# A minibinder against the bacterial molecular chaperone Tir

A methionine near the N terminus of the bacterial molecular chaperone Tir marks this binding site. Together with a phenylalanine and a leucine it forms a hydrophobic patch, bordered by small helical residues and several charged ones.

The target sequence was: MEMFDGFISAIASEFKIRFHKDMQGSYTTNIEFDNNRSQEVLITLSKDEAGDRIINYYSIVGRLRKDLAELYKYCLQLNTTLDYGALALLDDTLILRNSILLRDCDPVRFMKSLSFIAAKADELEEVLIKENIY

The starting binder, 92 residues long, was: SFKMRVSPSNDEEVKENQKNFLGYVMYLIERKADAKDMVEYVRKEGKRIAKSMFESIYEDEGVSEYEVKFDIEKDEDGDYDIELDAKKLNNN

Here is the predicted structure of the unmutated complex.
Amino acid sequence: MEMFDGFISAIASEFKIRFHKDMQGSYTTNIEFDNNRSQEVLITLSKDEAGDRIINYYSIVGRLRKDLAELYKYCLQLNTTLDYGALALLDDTLILRNSILLRDCDPVRFMKSLSFIAAKADELEEVLIKENIY
Amino acid sequence: SFKMRVSPSNDEEVKENQKNFLGYVMYLIERKADAKDMVEYVRKEGKRIAKSMFESIYEDEGVSEYEVKFDIEKDEDGDYDIELDAKKLNNN
Repeated sequence: MEMFDGFISAIASEFKIRFHKDMQGSYTTNIEFDNNRSQEVLITLSKDEAGDRIINYYSIVGRLRKDLAELYKYCLQLNTTLDYGALALLDDTLILRNSILLRDCDPVRFMKSLSFIAAKADELEEVLIKENIY
Repeated sequence: SFKMRVSPSNDEEVKENQKNFLGYVMYLIERKADAKDMVEYVRKEGKRIAKSMFESIYEDEGVSEYEVKFDIEKDEDGDYDIELDAKKLNNN
């Protein structure tokens, strides 16, 4: 708890990023791009089976209106090309998520993958959801 | 174990960031627990981040004179001795 809040605060200070903490202790931030677009990322803390702290973060790609096996196969294939994270379903919502041990992650490493997750989720929303390819 | 000396403050933003900063120090110690130069690394990184956090707060508040210091030592018993000064220098 204290370490997680400290880690996020150091990132906020170092990278001049604003985080909003909810009542459950989870964080949100908006990653801004050069084209006046931004993408929200949700960041939570959990523990693995050994009790180690895991930072979980994801960005929403979009809500799926149809349950299509072809789309799920395509997402699985896309996962092999991602530098960070993986596409997953949270109910009927397609997300791009990643996780890392708190003690293994420094602020620079975290921000690199966070930025990737945000940018890729924004890109995939445009391609997969708004262009209605699936 | 930790022995912490933190300058008192009646500024709620400073107090919250003192808590957050000490959390970051504990994170650094855990991350570098096995490193040969862990204490020196934590001291250097902690000084950099403490300056970033607290100077920003004071500058935004229009405070022209302030002191931000951080130090950490490991004593003979293996306990960490941590000092954080984030305070206004009220000399006028």

Every structure and outcome here came from prediction, so each is at best a reasonable guess and none is a measurement.

The binder's first helix lay across target M3, F7 and L102, while its second helix reached target S13 and E14. Each variant was made from the reference, meaning the best design up to that point, and compared with it. All substitutions were in the binder.

## Contacts along both helices

The first variant combined G23→Y, S52→T and M53→L. Binder G23 had grazed target E2, M3 and G6, while S52 hydrogen-bonded to target S13 and M53 rested on target S9. The predicted affinity trailed far behind that of the reference. No reliable binding arrangement emerged. A tyrosine may not fit where glycine lay so near the target, although that change was not tested alone.

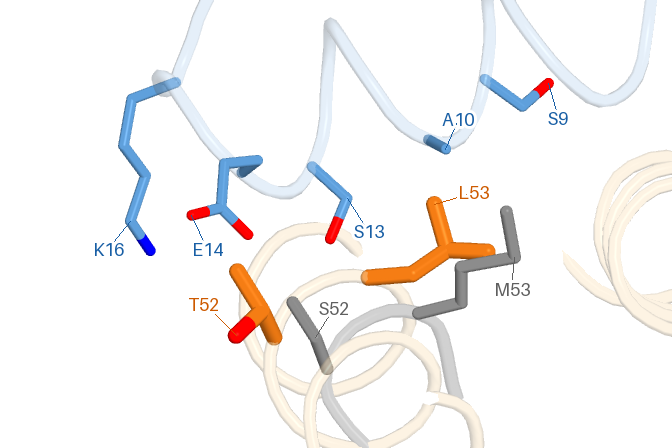
Binder M53→L and S52→T near target S9, S13 and E14, with old side chains gray, new ones orange and target residues blue. In every panel, a dashed line is a polar contact in that particular model; the discussion ignores those that don't recur across predictions.

Next came Y24→S, Y27→W and R31→I. Binder Y24 had covered target G6 and A10, and Y27 had contacted target M3, F7 and L102 while hydrogen-bonding to the C105 backbone. Binder R31 had engaged target R103, the D104 backbone and, through a salt bridge, D106. These substitutions seemed to leave modelled affinity about where it was, and they were not kept. S24 bonded to the target G6 backbone, W27 added target A10 and P107, and I31 retained only target R103. Gains and losses may have cancelled.

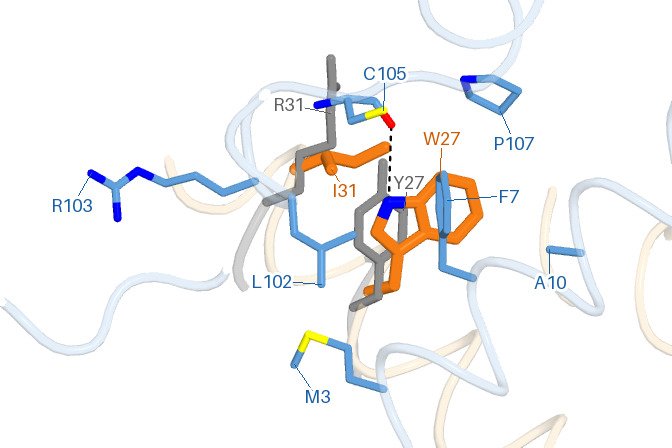
Binder Y27→W and R31→I beside target M3, F7, L102 and R103.

M26→R and E30→R replaced residues lying against target M3, while I49→V and S52→D altered contacts with target A10 and S13, respectively. With these changes, the complex was predicted to form far less readily. The binder's placement became uncertain. One possibility is repulsion between the new arginines and target R53 and R103.

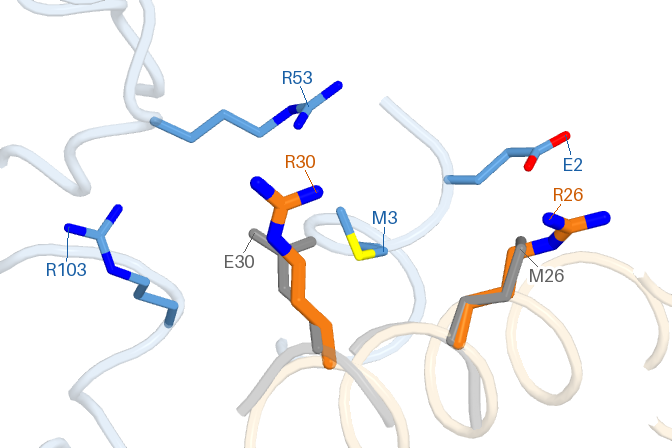
Binder E30→R and M26→R near target M3, R53 and R103.

N20→T changed a hydrogen-bond partner of target S9, and R31→L removed the arginine paired with target D106. Together they made predicted binding much weaker. There was no trustworthy structure to inspect, but disturbing polar contacts at both ends of the first helix's binding face could explain the loss.

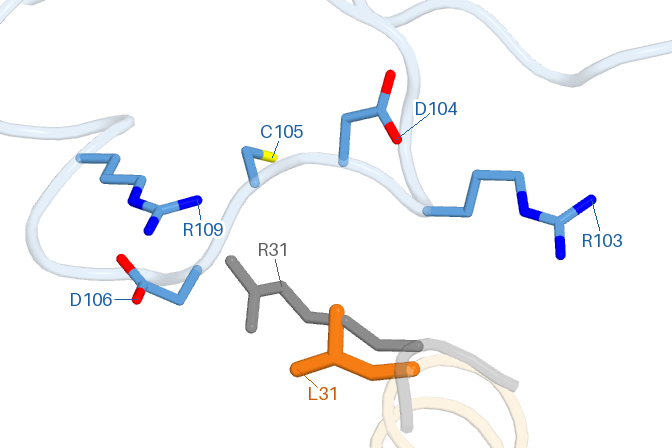
Binder R31→L beside target R103, D104 and D106.

## The hydrophobic patch and its flanks

K19→E and L22→F, at positions without steady target contacts, accompanied Y27→Q, which replaced the ring lying on target M3, F7 and L102. The computed affinity exceeded that of the reference, and all three were carried forward. Q27 preserved the packing and hydrogen-bonded to the backbone of target L102 as well as C105. Binder Y24 gained target F7 and P107, and E30 gained target R103, although R31 lost its salt bridge and M53 left target S9. Glutamine plausibly suited this spot because its methylenes can pack while its amide satisfies exposed backbone, but the other substitutions may have contributed.

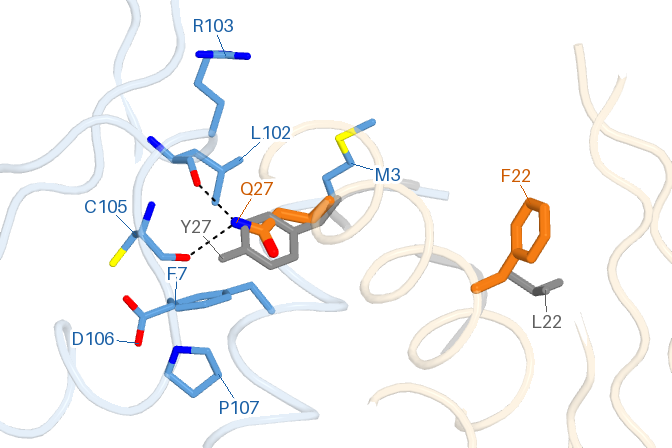
Binder Y27→Q and L22→F with target M3, F7, L102 and C105.

The next variant carried E19→W, away from steady contact, with R48→H and S52→N. Binder R48 had formed a salt bridge with target E14, and S52 had bonded to target S13. Predicted affinity appeared to end up far lower. The complex was poorly defined, though histidine, shorter and mostly neutral, would be an unlikely replacement for arginine in that salt bridge.

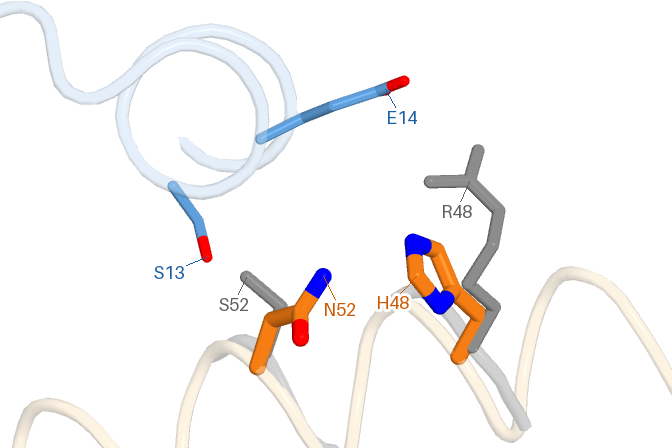
Binder S52→N and R48→H, overlaid on the earlier design's pose, near target S13 and E14.

F21→Y, M26→Q, Q27→T and R31→K came together. Binder F21 had no steady partner, M26 touched target M3, Q27 occupied the patch, and R31 lay along target R103, C105 and D106. In the model, the complex formed much less readily. Q26 still touched target M3, and K31 made a salt bridge with target D106, but T27 lost target F7 and the backbone hydrogen bonds. Threonine was probably too short to reach them.

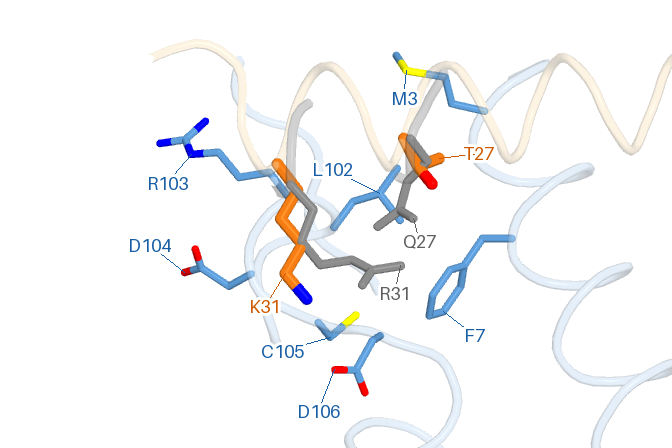
Binder R31→K and Q27→T among target M3, F7, L102 and D106.

E19→L, Y24→M and I49→V changed, respectively, a noncontacting residue, the ring spanning target G6, F7, A10 and P107, and a residue just brushing target A10 and E14. They made computed binding far weaker. No dependable arrangement was found, perhaps because flexible methionine could not reproduce the ring's broad surface.

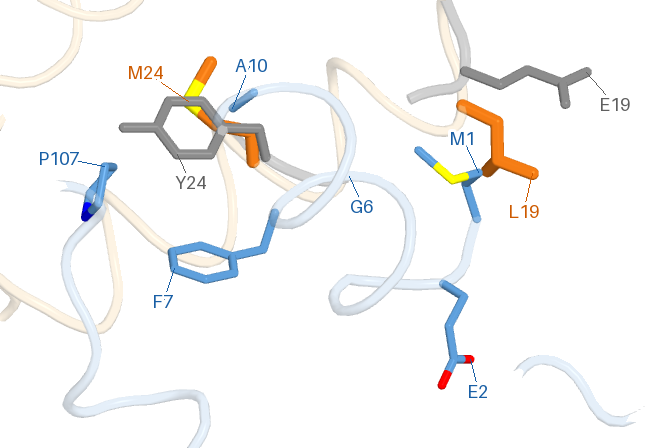
Binder Y24→M and E19→L, overlaid on the earlier design's pose, with target G6, F7, A10 and P107.

M4→P, in a binder strand without steady target contact, was paired with Q27→M at the patch. The expected affinity fell well short of the reference's. M27 still packed against target M3, F7 and L102 but made no backbone hydrogen bonds, and binder E30 lost target R103. This suggested that packing alone was insufficient, although proline may also have strained the strand.

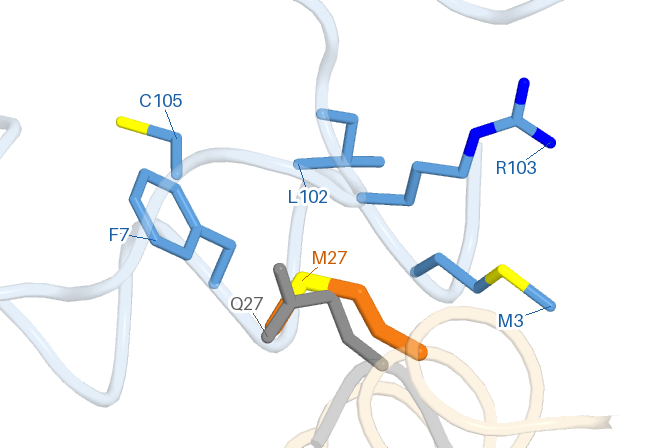
Binder Q27→M against target M3, F7, L102 and C105.

## The first helix, from target S9 to the loop at C105

N20→S, Q27→E and E30→Y altered the partner of target S9, the amide bonded to target L102 and C105, and a glutamate that by now formed a salt bridge with target R53. The set seemed to leave predicted affinity much lower, with the binder's position unresolved. Charged glutamate cannot donate hydrogen bonds to backbone carbonyls, and tyrosine cannot keep a salt bridge, so either change could have been costly.

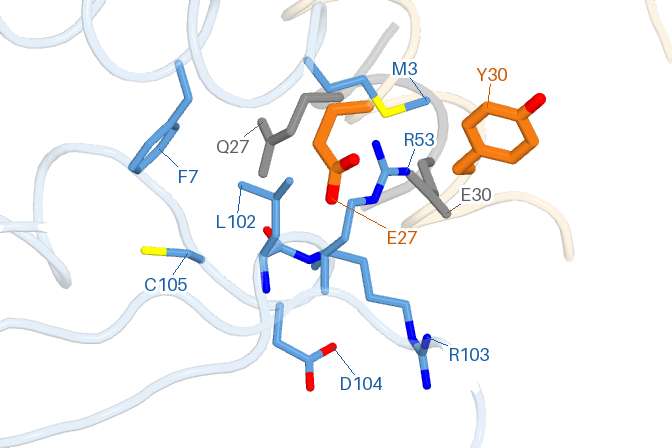
Binder Q27→E and E30→Y near target R53, L102, R103 and C105.

Another variant joined F21→Y and I49→V, where contact had been absent or faint, to Q27→V and R31→Q, where both old residues had bonded to the target C105 backbone. The complex was expected to form far less readily. V27 touched only target M3 and L102. Interestingly, Q31 took over the backbone bonds to target L102 and C105, so supplying them from another position was apparently not enough in this combination.

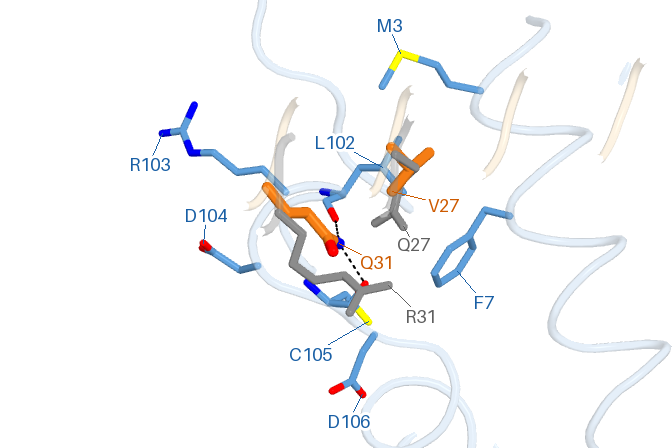
Binder R31→Q and Q27→V with target M3, F7, L102 and C105.

Q18→Y and E19→K changed residues lacking steady contacts, while N20→D and Q27→K put charges in place of the amides facing target S9 and the patch. This made modelled binding much weaker. The new contacts could not be assigned reliably, but burying lysine among hydrophobic side chains would probably carry a penalty.

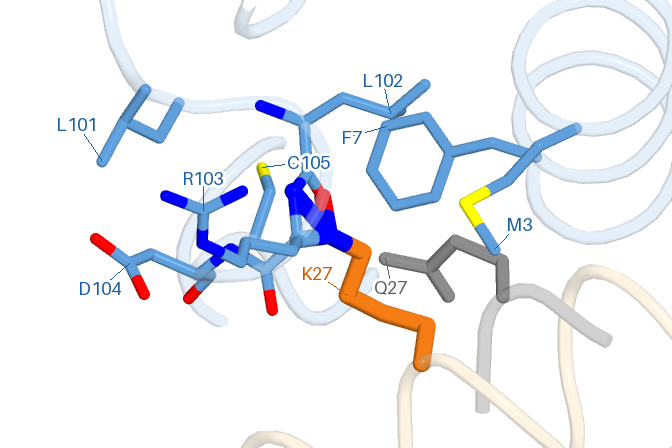
Binder Q27→K beside target M3, F7, L102 and C105.

N20→F, Y24→H and M53→N followed. Binder N20 had bonded to target S9, Y24 had covered the surface around target F7, and M53 had bonded through its own backbone to target S13. The predicted affinity lay far below that of the reference, and no convincing complex formed. Crowding near target S9 or a smaller, more polar ring at binder position 24 might have been responsible.

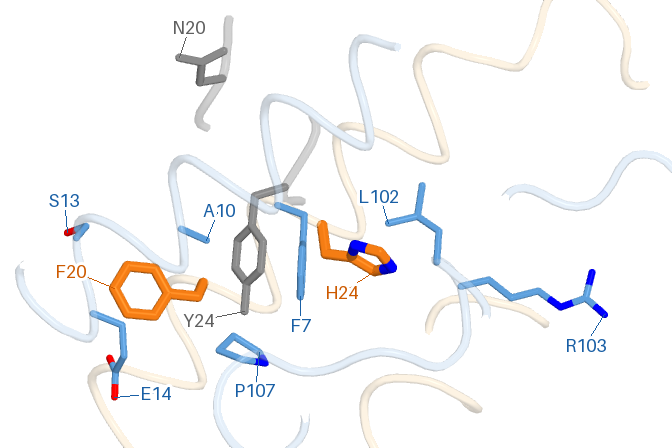
Binder Y24→H and N20→F near target F7, A10, S13 and P107.

Y24→H was also tried with G23→I and R31→F, changing that same ring, the glycine skimming target M3 and G6, and the arginine bonded to target C105. Computed affinity appeared to be left far lower. The pose was again uncertain. As with tyrosine earlier, a bulky residue at binder position 23 may have held the helices apart.

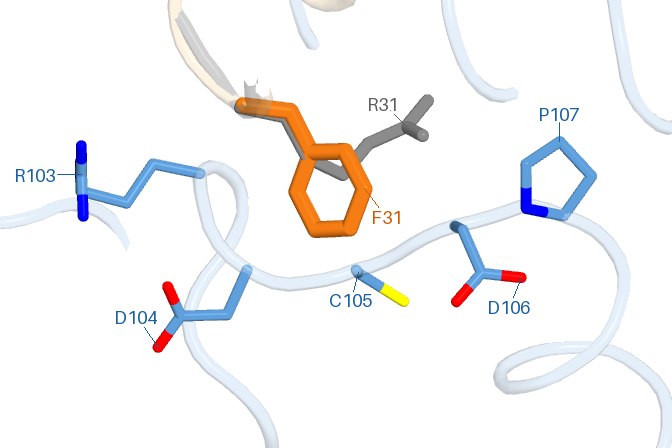
Binder R31→F, overlaid on the earlier design's pose, beside target R103, C105 and D106.

Y24→F, Q27→E, E30→L and R31→I together altered the packing on target F7, the bonds to the target L102 and C105 backbone, and the salt bridge to target R53. Complex formation was predicted to be much less favorable. Without a credible structure the cause stayed open, though the binder had given up much of its hydrogen-bonding capacity here.

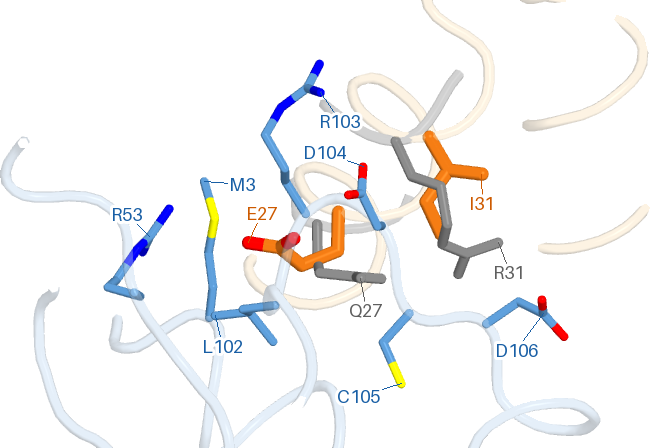
Binder Q27→E and R31→I, overlaid on the earlier design's pose, with target L102, R103, C105 and D106.

E19→K restored the original lysine at a noncontacting position, and Q27→F exchanged the amide at the patch for a ring. The pair made predicted binding weaker. F27 packed against target M3, F7 and L102 without the backbone bonds, while binder Y24 lost target P107 and E30 lost target R103. This again pointed to the amide's value, though the charge reversal could also have mattered.

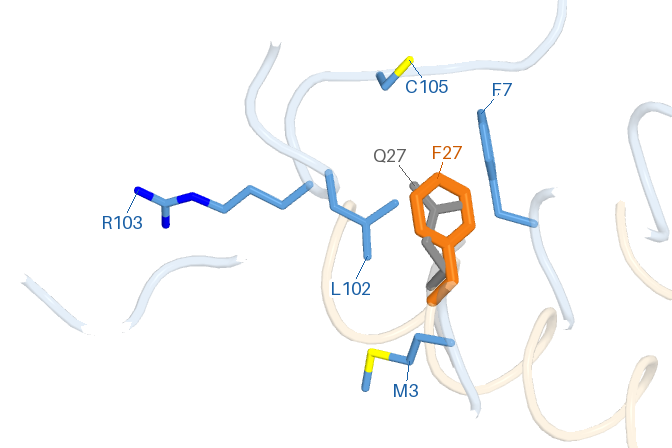
Binder Q27→F against target M3, F7, L102 and C105.

## Around target S9, S13 and E14

E12→P, S52→L, S56→N and I57→L were introduced together. Of the old residues, only S52 had a steady contact, its hydrogen bonding to target S13. The modelled affinity surpassed that of the reference, and this variant took its place. L52 packed against target E14 and N56 bonded to the target S13 backbone, while P12 and L57 made no steady contacts. The second helix may have benefited from adding packing while keeping a polar link, although effects on the binder's own fold could not be excluded.

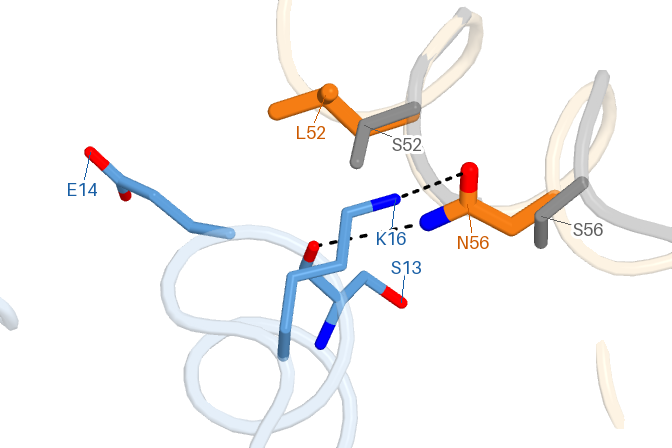
Binder S52→L and S56→N beside target S13, E14 and K16.

V6→A in the first strand and N17→Q in the first helix both replaced residues with no steady target partner. They seemed to leave predicted affinity higher, and both were kept. Q17 hydrogen-bonded to target S9, and binder M53 gained packing against target S9 and A10. Glutamine's extra methylene probably brought the amide within reach, though the alanine's share was not separated out.

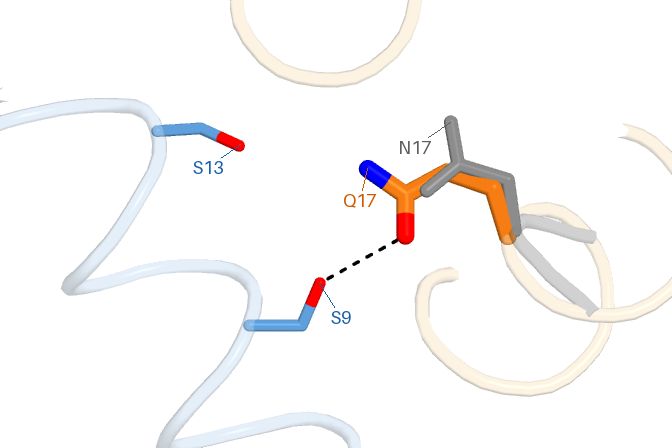
Binder N17→Q near target S9 and S13.

Q17→H, Y24→K, E30→L and L52→I changed the residues contacting, respectively, target S9, the surface around F7, the group of M3, R53 and R103, and E14. With these substitutions, the modelled complex formed far less readily, and the reference stood. No placement was dependable. Putting a charge on the nonpolar surface and removing the salt bridge to target R53 were both plausible causes.

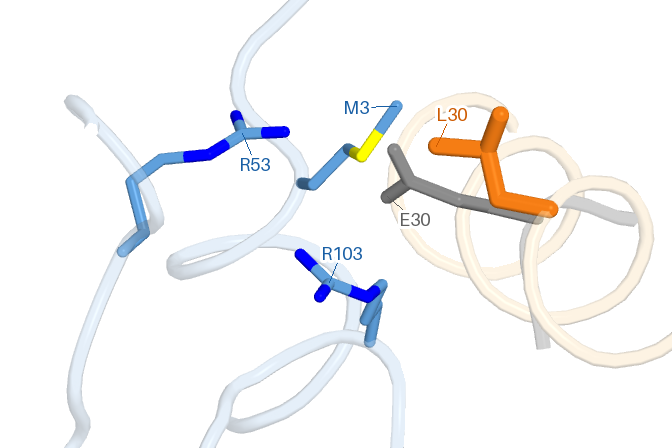
Binder E30→L, overlaid on the earlier design's pose, with target M3, R53 and R103.

## The whole interface

The best design carried V6→A, E12→P, N17→Q, K19→E, L22→F, Y27→Q, S52→L, S56→N and I57→L. Its interface was confidently modelled, and its predicted binding was far better than that of the start.

Its sequence was: SFKMRASPSNDPEVKEQQENFFGYVMQLIERKADAKDMVEYVRKEGKRIAKLMFENLYEDEGVSEYEVKFDIEKDEDGDYDIELDAKKLNNN

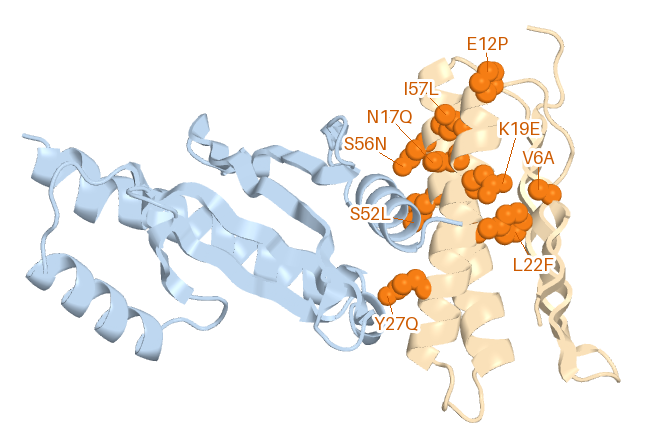
The final complex, with the target pale blue, the binder pale orange and side chains that differ from the start as orange spheres.

The predictions favored a binder that covered target M3, F7 and L102 while hydrogen-bonding to the neighboring backbone. Glutamine at binder position 27 did both. Around it, the favored design kept a broad aromatic ring at 24, methionine at 26 against target M3, an acid at 30 facing target R53, and arginine at 31 along the target C105 loop.

Farther along the site, the predictions favored amides at binder positions 17 and 20 beside target S9, and at 56 beside the target S13 backbone. Arginine at 48 paired with target E14, and hydrophobic side chains at 52 and 53 lay against the target helix.

The changes to avoid were inferred only from combinations, so they remain tentative. The predictions disfavored variants with bulk at binder position 23, with the salt-bridging charges at 30 or 48 removed, or with a short, charged or purely hydrophobic side chain in place of the glutamine at 27.